# Side-chain changes in a minibinder against RimM

The site on ribosome maturation factor RimM from Actinomycetes posed a mixed chemical problem. Hydrophobic side chains lay among acidic and basic ones, beside stretches of exposed backbone, so a binder had to cover nonpolar surface while finding partners for the polar groups it buried. All structures and binding effects described here were predicted by computation, not measured.

Target sequence: MSTDANDSGERVVVGRIGKPHGIHGDVYVQPLTDVPEVRFSDGNVLYAGDPVNGNLQIETTKEHSGRLIAHFVGVETRNGAEELRNALLETDIDPKELPGEDGEFFDRQLQGLVATDPAGTVIGQVNDVVHLPAQDLLAVQLVDGSERLIPFVSAIVPTVDLAAGKVVIDAPPGLLEDDVEDDDESSGPQD

Starting 64-residue minibinder: RPRRYDRRIKRIEFDDDIEVQPELSPDDELVLFFASYDEDGRPIFYIIRLNRDGDIRLQRFRLN

A model of the two together, with the target as the first chain:
Amino acid sequence: MSTDANDSGERVVVGRIGKPHGIHGDVYVQPLTDVPEVRFSDGNVLYAGDPVNGNLQIETTKEHSGRLIAHFVGVETRNGAEELRNALLETDIDPKELPGEDGEFFDRQLQGLVATDPAGTVIGQVNDVVHLPAQDLLAVQLVDGSERLIPFVSAIVPTVDLAAGKVVIDAPPGLLEDDVEDDDESSGPQD
Amino acid sequence: RPRRYDRRIKRIEFDDDIEVQPELSPDDELVLFFASYDEDGRPIFYIIRLNRDGDIRLQRFRLN
């Protein structure tokens, strides 16, 4: 869904070009992505906005003291590097692209998925992802209007079907309720 | 106005070694996720959300 600038499609900003580094065309890049190793990998082509207004191809990158440094193909001098300064770097999103290994997703791929129980009954929709240091959670708005945090683990979320636009939540008792005073008072008929 | 960028998430296995620490959510909501153990040594999990207005929401569950 690539469109002109007034008709936003599936494009994201991934960084901003900073000042030159050295005399051979390198620049600092401020990452605006959680996956800089994906977006700034060798050979990737990114669109650079004003003042560049054109594509740039990553030749190499390096990291120094937590700062990303990029060398773009054909940019070989400090003057050439200075001409890139302040440009936002963007990439088109392939909605089927996955960030890495099995079980990894981009947050945007999960936002908006229809949530069902294992029987296929619609229970809500994924609003957002909450990132904690050791555990990520889905924020799911239930059909009753409430929002629940759902641990993103196989036992509770056995299925993510991006093609069908849905996620299956196999919720233990208490997970989908705001106020559980007693395990025996879970919200409905017992199994 | 949160910026849209490539944040990633990984689905993991729940196991006995999961340690959970609290962190603020992007909307200045504190989220705590932790376990305690019952008499039989089985974990009971808690998710607590505290927003800036002091509202508290609790989810409490066991794995099957």

Mutations refer to the binder. Each trial was made from, and compared with, the best design so far.

## F33L/I47L

Predicted binding was reduced by F33L/I47L. In binder strand 3, F33 had packed against target Q135, L137 and P151, whereas leucine reached only Q135. In strand 4, L47 kept target L149 but exchanged P151 for L137. Poorer coverage of the nonpolar P151 ring may have contributed, and the pair was dropped.

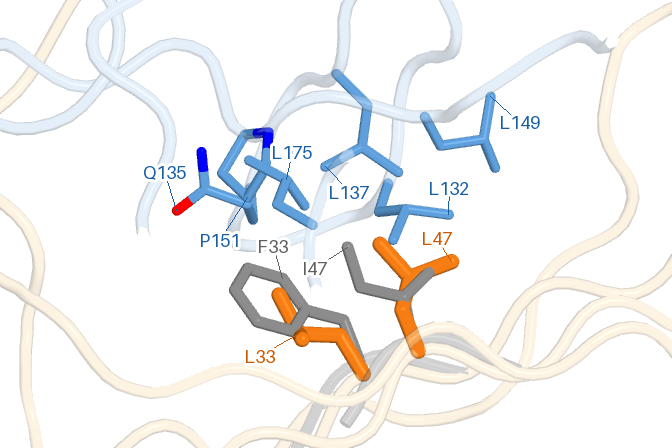
F33L/I47L near target Q135, L137, L149 and P151, with old side chains in gray, new ones in orange and target residues in blue. In every panel, a dashed line is a polar contact in that particular model; the text counts only contacts that most of the models share.

## Q21N/E23R

Q21N/E23R, in strand 2, left predicted binding essentially unchanged. Position 21 still only grazed the target, and R23 lay against target L132 and P133 as glutamate had. That contact probably depended on the side chain's carbon atoms more than its charge. The starting design was kept.

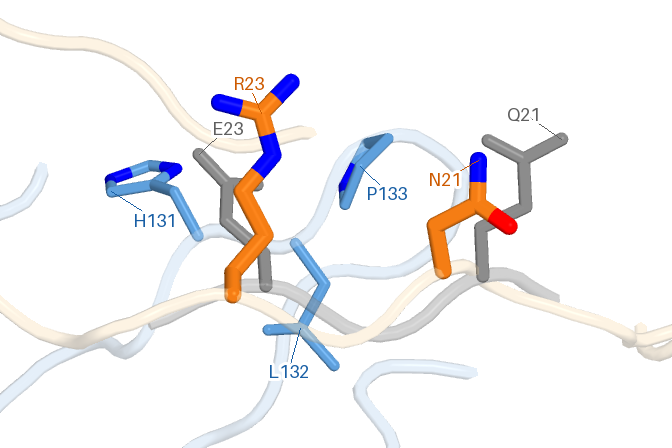
Q21N/E23R beside target H131, L132 and P133.

## F61D

F61D was expected to reduce affinity sharply. The strand 5 phenylalanine had rested on target P151, P172, G174 and L175, and with aspartate the complex could not be modelled with confidence. A small charged group was probably a poor substitute for an aromatic ring on this nonpolar patch. F61 was retained.

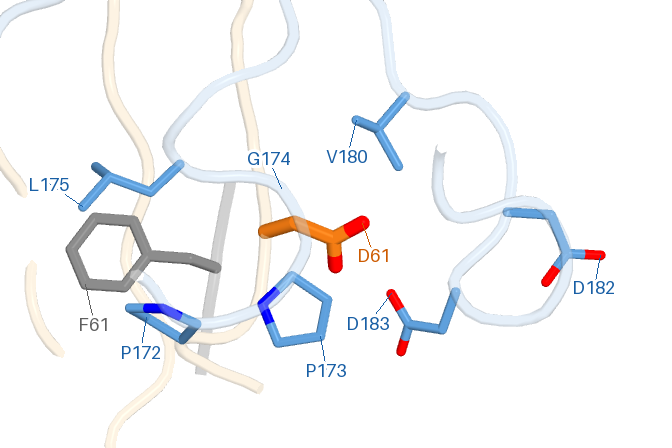
F61D laid onto the earlier design's pose, near target P172, P173, G174 and L175.

## Y5S/R8Y/R11D/V31D

Together, Y5S/R8Y/R11D/V31D reduced predicted binding. In the N-terminal loop, S5 gave up the tyrosine's packing on target L32, T33 and D34. Y8, in strand 1, covered more target surface but could not form arginine's salt bridge to E37.

In the next loop, D11 lost contact with target F152 and V153, along with the hydrogen bonds R11 had made to the backbone of V157 and P158. D31, in strand 3, no longer reached target L149. Either aspartate was a plausible liability near nonpolar surface, but no mutation was isolated and none was kept.

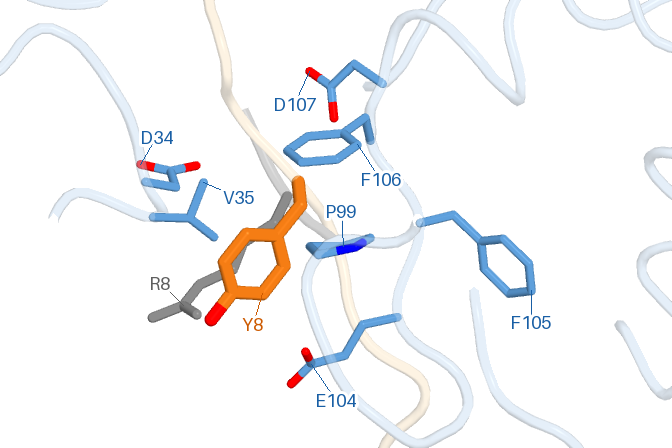
R8Y among target D34, V35, P99, E104 and F106.

## I9Y

With I9Y, predicted binding was reduced. The strand 1 isoleucine had sat among target F105, L110, V129, D136 and F152. Tyrosine preserved the backbone hydrogen bond to F105 but shifted its packing from F105, L110 and F152 toward D107 and H131. Its bulk and hydroxyl group apparently suited this largely hydrophobic pocket poorly, and I9 stayed.

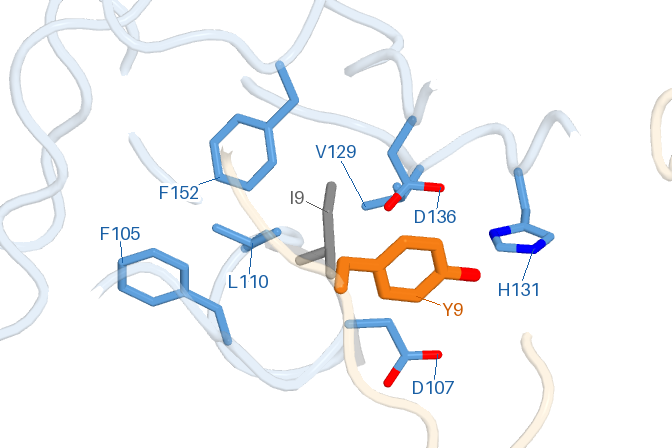
I9Y with target F105, L110, V129, H131 and F152.

## R7L/K10N

A large reduction in predicted binding followed R7L/K10N. Loop residue L7 kept the backbone hydrogen bond to target D107 but lost arginine's salt bridge to D34 and its contact with H131. In strand 1, N10 touched target E104 as lysine had. Removing positive charges beside acidic target residues may explain the result, although their separate costs were unknown. Both mutations were discarded.

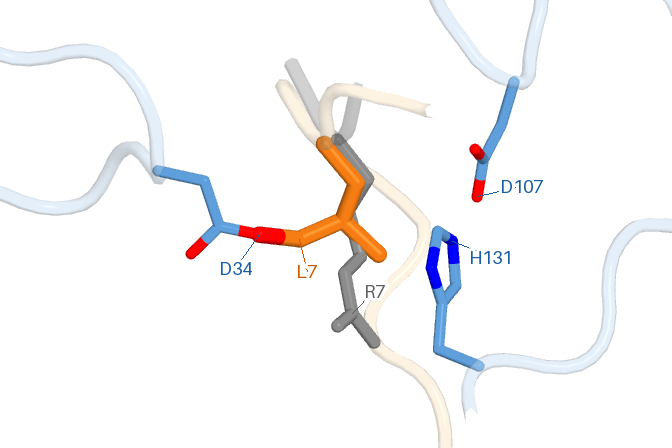
R7L beside target D34, D107 and H131.

## I9T

I9T was expected to reduce affinity. Threonine made no consistent target contact, losing both the pocket packing and the backbone hydrogen bond to target F105. Neighboring binder residues R7 and R8 also lost contacts. As with tyrosine, a hydroxyl group may have been unwelcome in the pocket, and the mutation was not adopted.

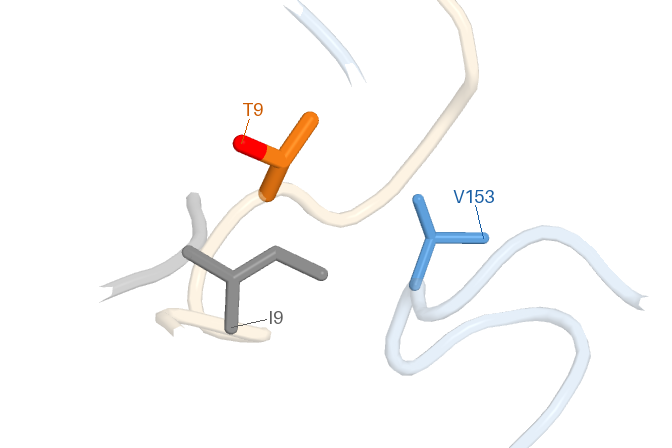
I9T near target V153, with the old binder laid onto the new pose.

## P22I

P22I greatly improved predicted binding. The strand 2 proline had made no persistent target contact, and isoleucine only brushed target P133, so direct packing did not explain the gain. Nearby, binder Q21 gained packing on target L132 and a hydrogen bond to the A134 backbone. Binder D6 added a backbone hydrogen bond to target L32, while some other contacts lapsed, including that of binder F33 with target P151.

Proline lacks an amide hydrogen and restricts the backbone, whereas isoleucine favors strands, so the mutation may have let strand 2 settle into a better shape. This variant became the best design so far.

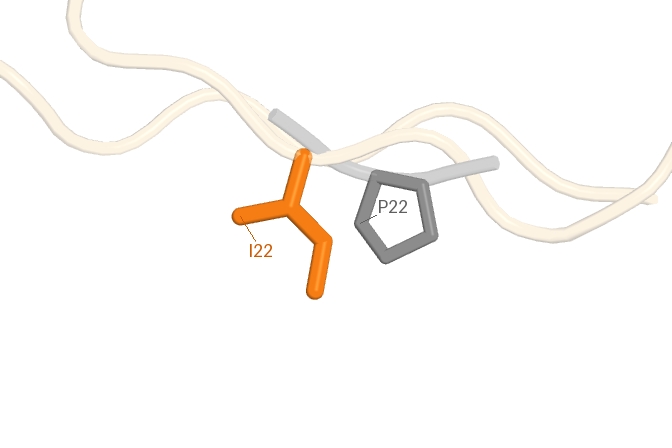
P22I, with no target residue close enough to be drawn.

## F14L/R49L

Predicted binding was strongly reduced by F14L/R49L, and no reliable pose emerged. Loop residue F14 had packed on target V153. R49, in strand 4, had lain against target L149 and engaged E147 through a salt bridge and a hydrogen bond to its backbone. A leucine side chain can form neither of those polar bonds, which made R49L the likelier cause. The pair was not carried forward.

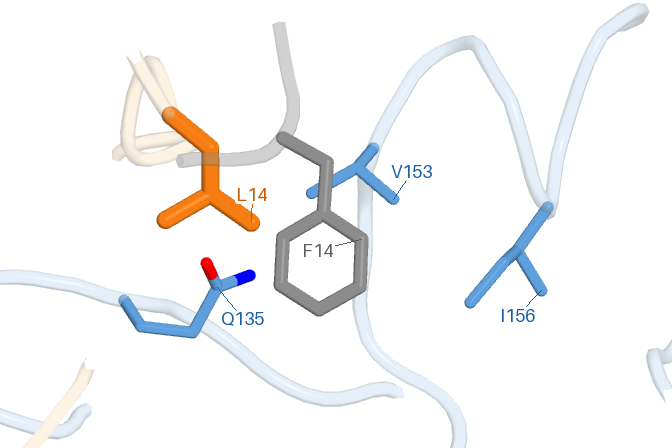
F14L laid onto the earlier design's pose, near target Q135, V153 and I156.

## R4M/E23D

R4M/E23D made no appreciable difference to predicted binding. Loop residue R4 had no stable target contact, and methionine only skimmed target V13. D23 packed on target L132 as glutamate had, again suggesting a tolerant position. Neither mutation was kept.

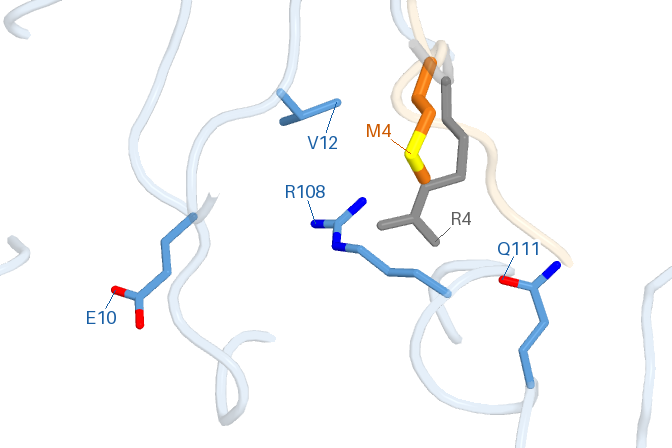
R4M near target E10, V12, R108 and Q111.

## R7F

R7F reduced predicted binding. Phenylalanine kept the backbone hydrogen bond to target D107 and packed on L32, T33 and D34, but it gave up the D34 salt bridge and the H131 contact. This single mutation suggested that extra nonpolar packing could not replace a long, positive side chain in these acidic surroundings. R7 remained.

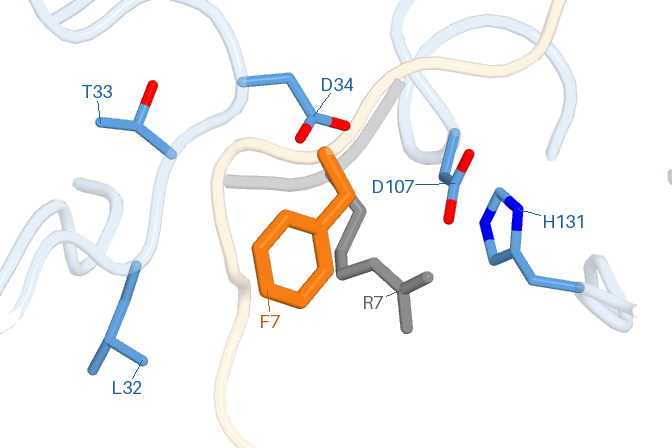
R7F with target L32, T33, D34, D107 and H131.

## Y5R

Predicted binding was about the same with Y5R. The loop tyrosine had packed on target L32, whereas arginine only lightly touched V12, L32 and R108. The ring therefore seemed to contribute little in this design. The best design so far was unchanged.

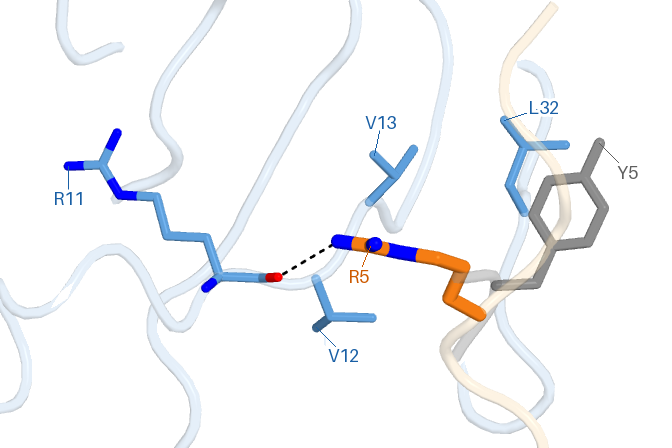
Y5R near target R11, V12, V13 and L32.

## D6Y/R7H/P26L/I47F

D6Y/R7H/P26L/I47F was expected to reduce affinity substantially. Loop residue D6 had formed salt bridges with target R39 and R108, a hydrogen bond to T33, and backbone hydrogen bonds with L32 and D34. Tyrosine lost all of these and simply packed on target I93, F106 and R108.

H7 hydrogen-bonded to target H131 but lacked the D34 salt bridge. L26 lost proline's marginal loop contacts, and F47 added packing on target L137. The broken polar network at position 6 was the most conspicuous change, though it was not tested alone. The set was dropped.

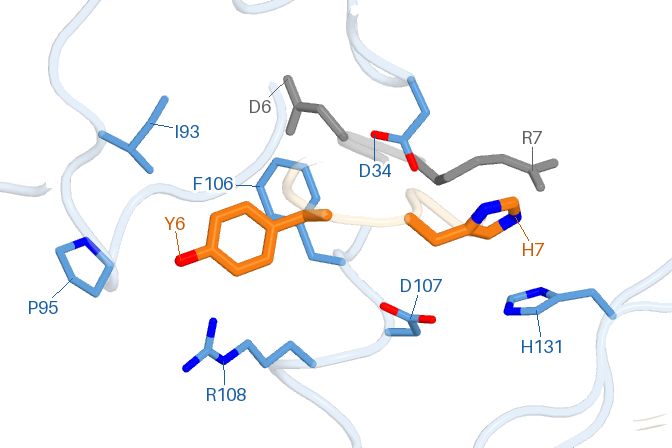
D6Y/R7H among target D34, I93, F106, D107, R108 and H131.

## D6E/F14L

Predicted binding was improved by D6E/F14L. Glutamate preserved the salt bridges to target R39 and R108 and the hydrogen bonds to L32, T33 and D34. It left target V14 and added packing on R108, perhaps helped by its extra methylene group. L14 packed on target V153 as phenylalanine had, and binder E13 regained a hydrogen bond to target S154.

Neither mutation could be credited alone, but the tolerance of L14 here pointed further toward R49L as the cause of the earlier loss. Both were carried forward in the new best design so far.

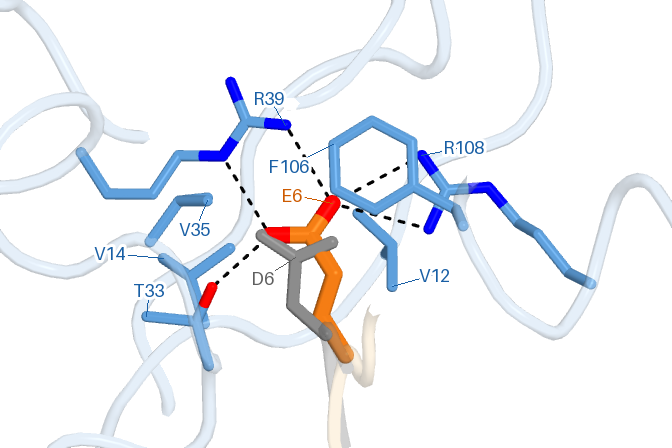
D6E with target V12, T33, R39, F106 and R108.

## K10H/Q21E/L58M/R62A

K10H/Q21E/L58M/R62A markedly reduced predicted binding, and the binder shifted on the target. H10 lost contact with target E104. E21 lost glutamine's packing on target L132, A134 and Q135 and its hydrogen bonds to the backbone there. Positions 58, in strand 5, and 62, in the following loop, remained peripheral.

Glutamate lacks glutamine's side-chain hydrogen-bond donor, and histidine is mostly uncharged, so either change could have loosened the pose. None of the mutations was retained.

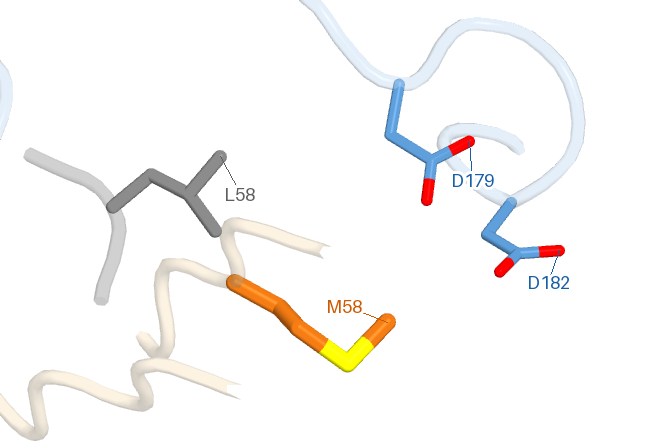
L58M near target D179 and D182, with the old binder laid onto the new pose.

## I9V/E13Q/F34Y/I47F

For I9V/E13Q/F34Y/I47F, predicted binding was greatly reduced and the pose was uncertain. The mutations altered the pocket residue I9, the loop residue hydrogen-bonded to target S154, a strand 3 residue with no regular target contact, and the isoleucine lying on target L149 and P151. Without dependable new contacts, the cause could not be assigned. The variant was discarded.

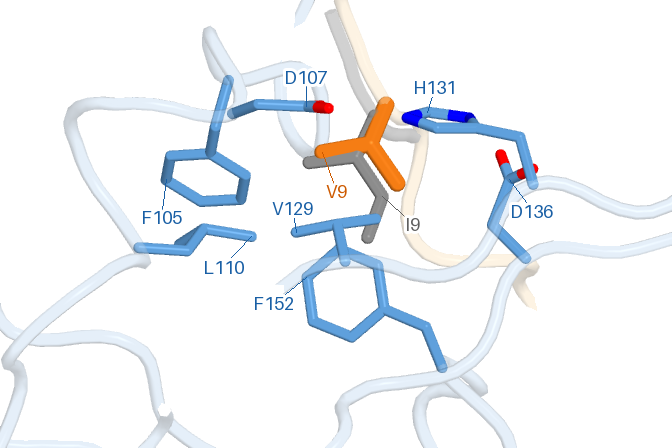
I9V with target F105, L110, V129, D136 and F152.

## E6F/R8Q

E6F/R8Q was expected to reduce affinity severely. The pose moved, and F6 touched only target F106, having lost the salt bridges to R39 and R108 and the surrounding hydrogen bonds. Q8 replaced a salt bridge to target E104 with a hydrogen bond. The shift also brought binder D27 and E29 close to the like charge of target E147.

As with D6Y, removing the carboxylate probably disrupted a polar anchor, although R8Q may have shared the blame. The pair was not kept.

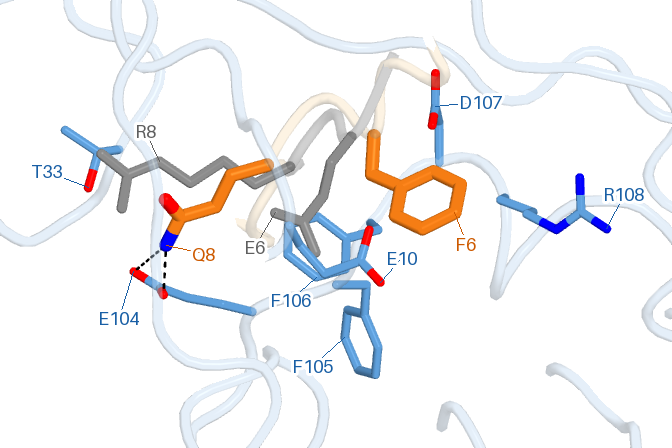
E6F/R8Q near target T33, E104, F106 and R108, with the old binder laid onto the new pose.

## R8K/I9A/K10R/E23T

R8K/I9A/K10R/E23T improved predicted binding. K8 kept the salt bridge to target E104 and added packing on F106. R10 stayed against target E104 and gained a hydrogen bond from its backbone to D136. T23 kept target L132 and added a hydrogen bond to the H131 backbone.

A9 no longer packed on target F105, L110 or V129, but it held the backbone hydrogen bond to F105 and still touched D136 and F152. A small nonpolar residue was thus tolerated in this combination, though the neighboring gains may have masked a cost. All four mutations were kept.

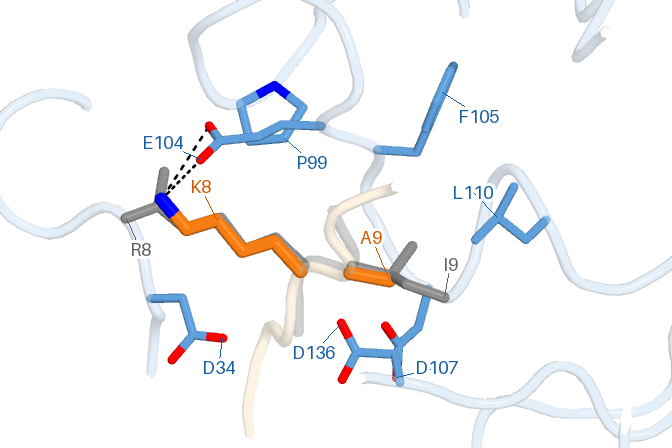
R8K/I9A with target D34, P99, E104, F105, L110 and D136.

## Final design

The best design overall carried D6E/R8K/I9A/K10R/F14L/P22I/E23T. Its predicted binding was greatly improved over the starting design, and its interface was modelled with confidence.

Final sequence: RPRRYERKARRIELDDDIEVQITLSPDDELVLFFASYDEDGRPIFYIIRLNRDGDIRLQRFRLN

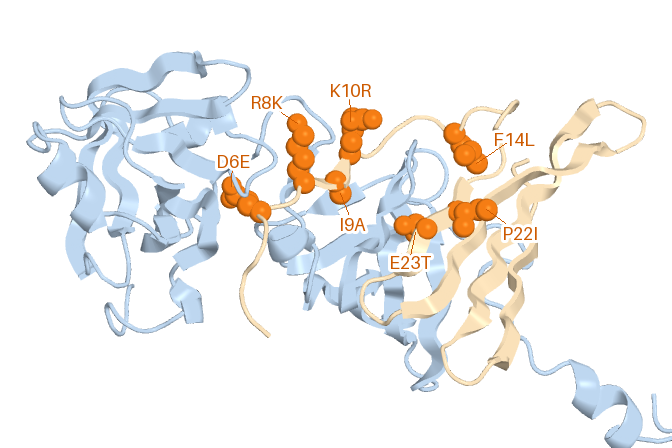
The final complex, with the target in pale blue, the binder in pale orange and side chains that differ from the start as orange spheres.

## What the predictions favored against RimM

The predictions favored an extended binder segment, positions 6 to 12, whose backbone hydrogen-bonded to the target. Along it they favored a carboxylate at 6 for target R39 and R108, arginine at 7 near target D34, D107 and H131, and basic residues at 8 and 10 beside target E104. Position 9 suited a nonpolar residue, either isoleucine or, in the final combination, alanine. R11 reached the backbone of target V157 and P158, though its contribution was never isolated.

Elsewhere, the favored designs placed hydrophobic side chains at 31, 33, 47 and especially 61 against the surface spanning target L132, L149, P151 and L175. They kept R49 paired with target E147 and Q21 hydrogen-bonded near target A134, and they had isoleucine in place of proline at 22. Positions 4, 5, 14 and 23 accepted some variation.

The clearest choices to avoid were aspartate at 61, tyrosine or threonine at 9, phenylalanine at 7 and proline at 22. On the weaker evidence of combined mutations, the predictions also disfavored aromatic residues at 6 and the loss of arginine at 49.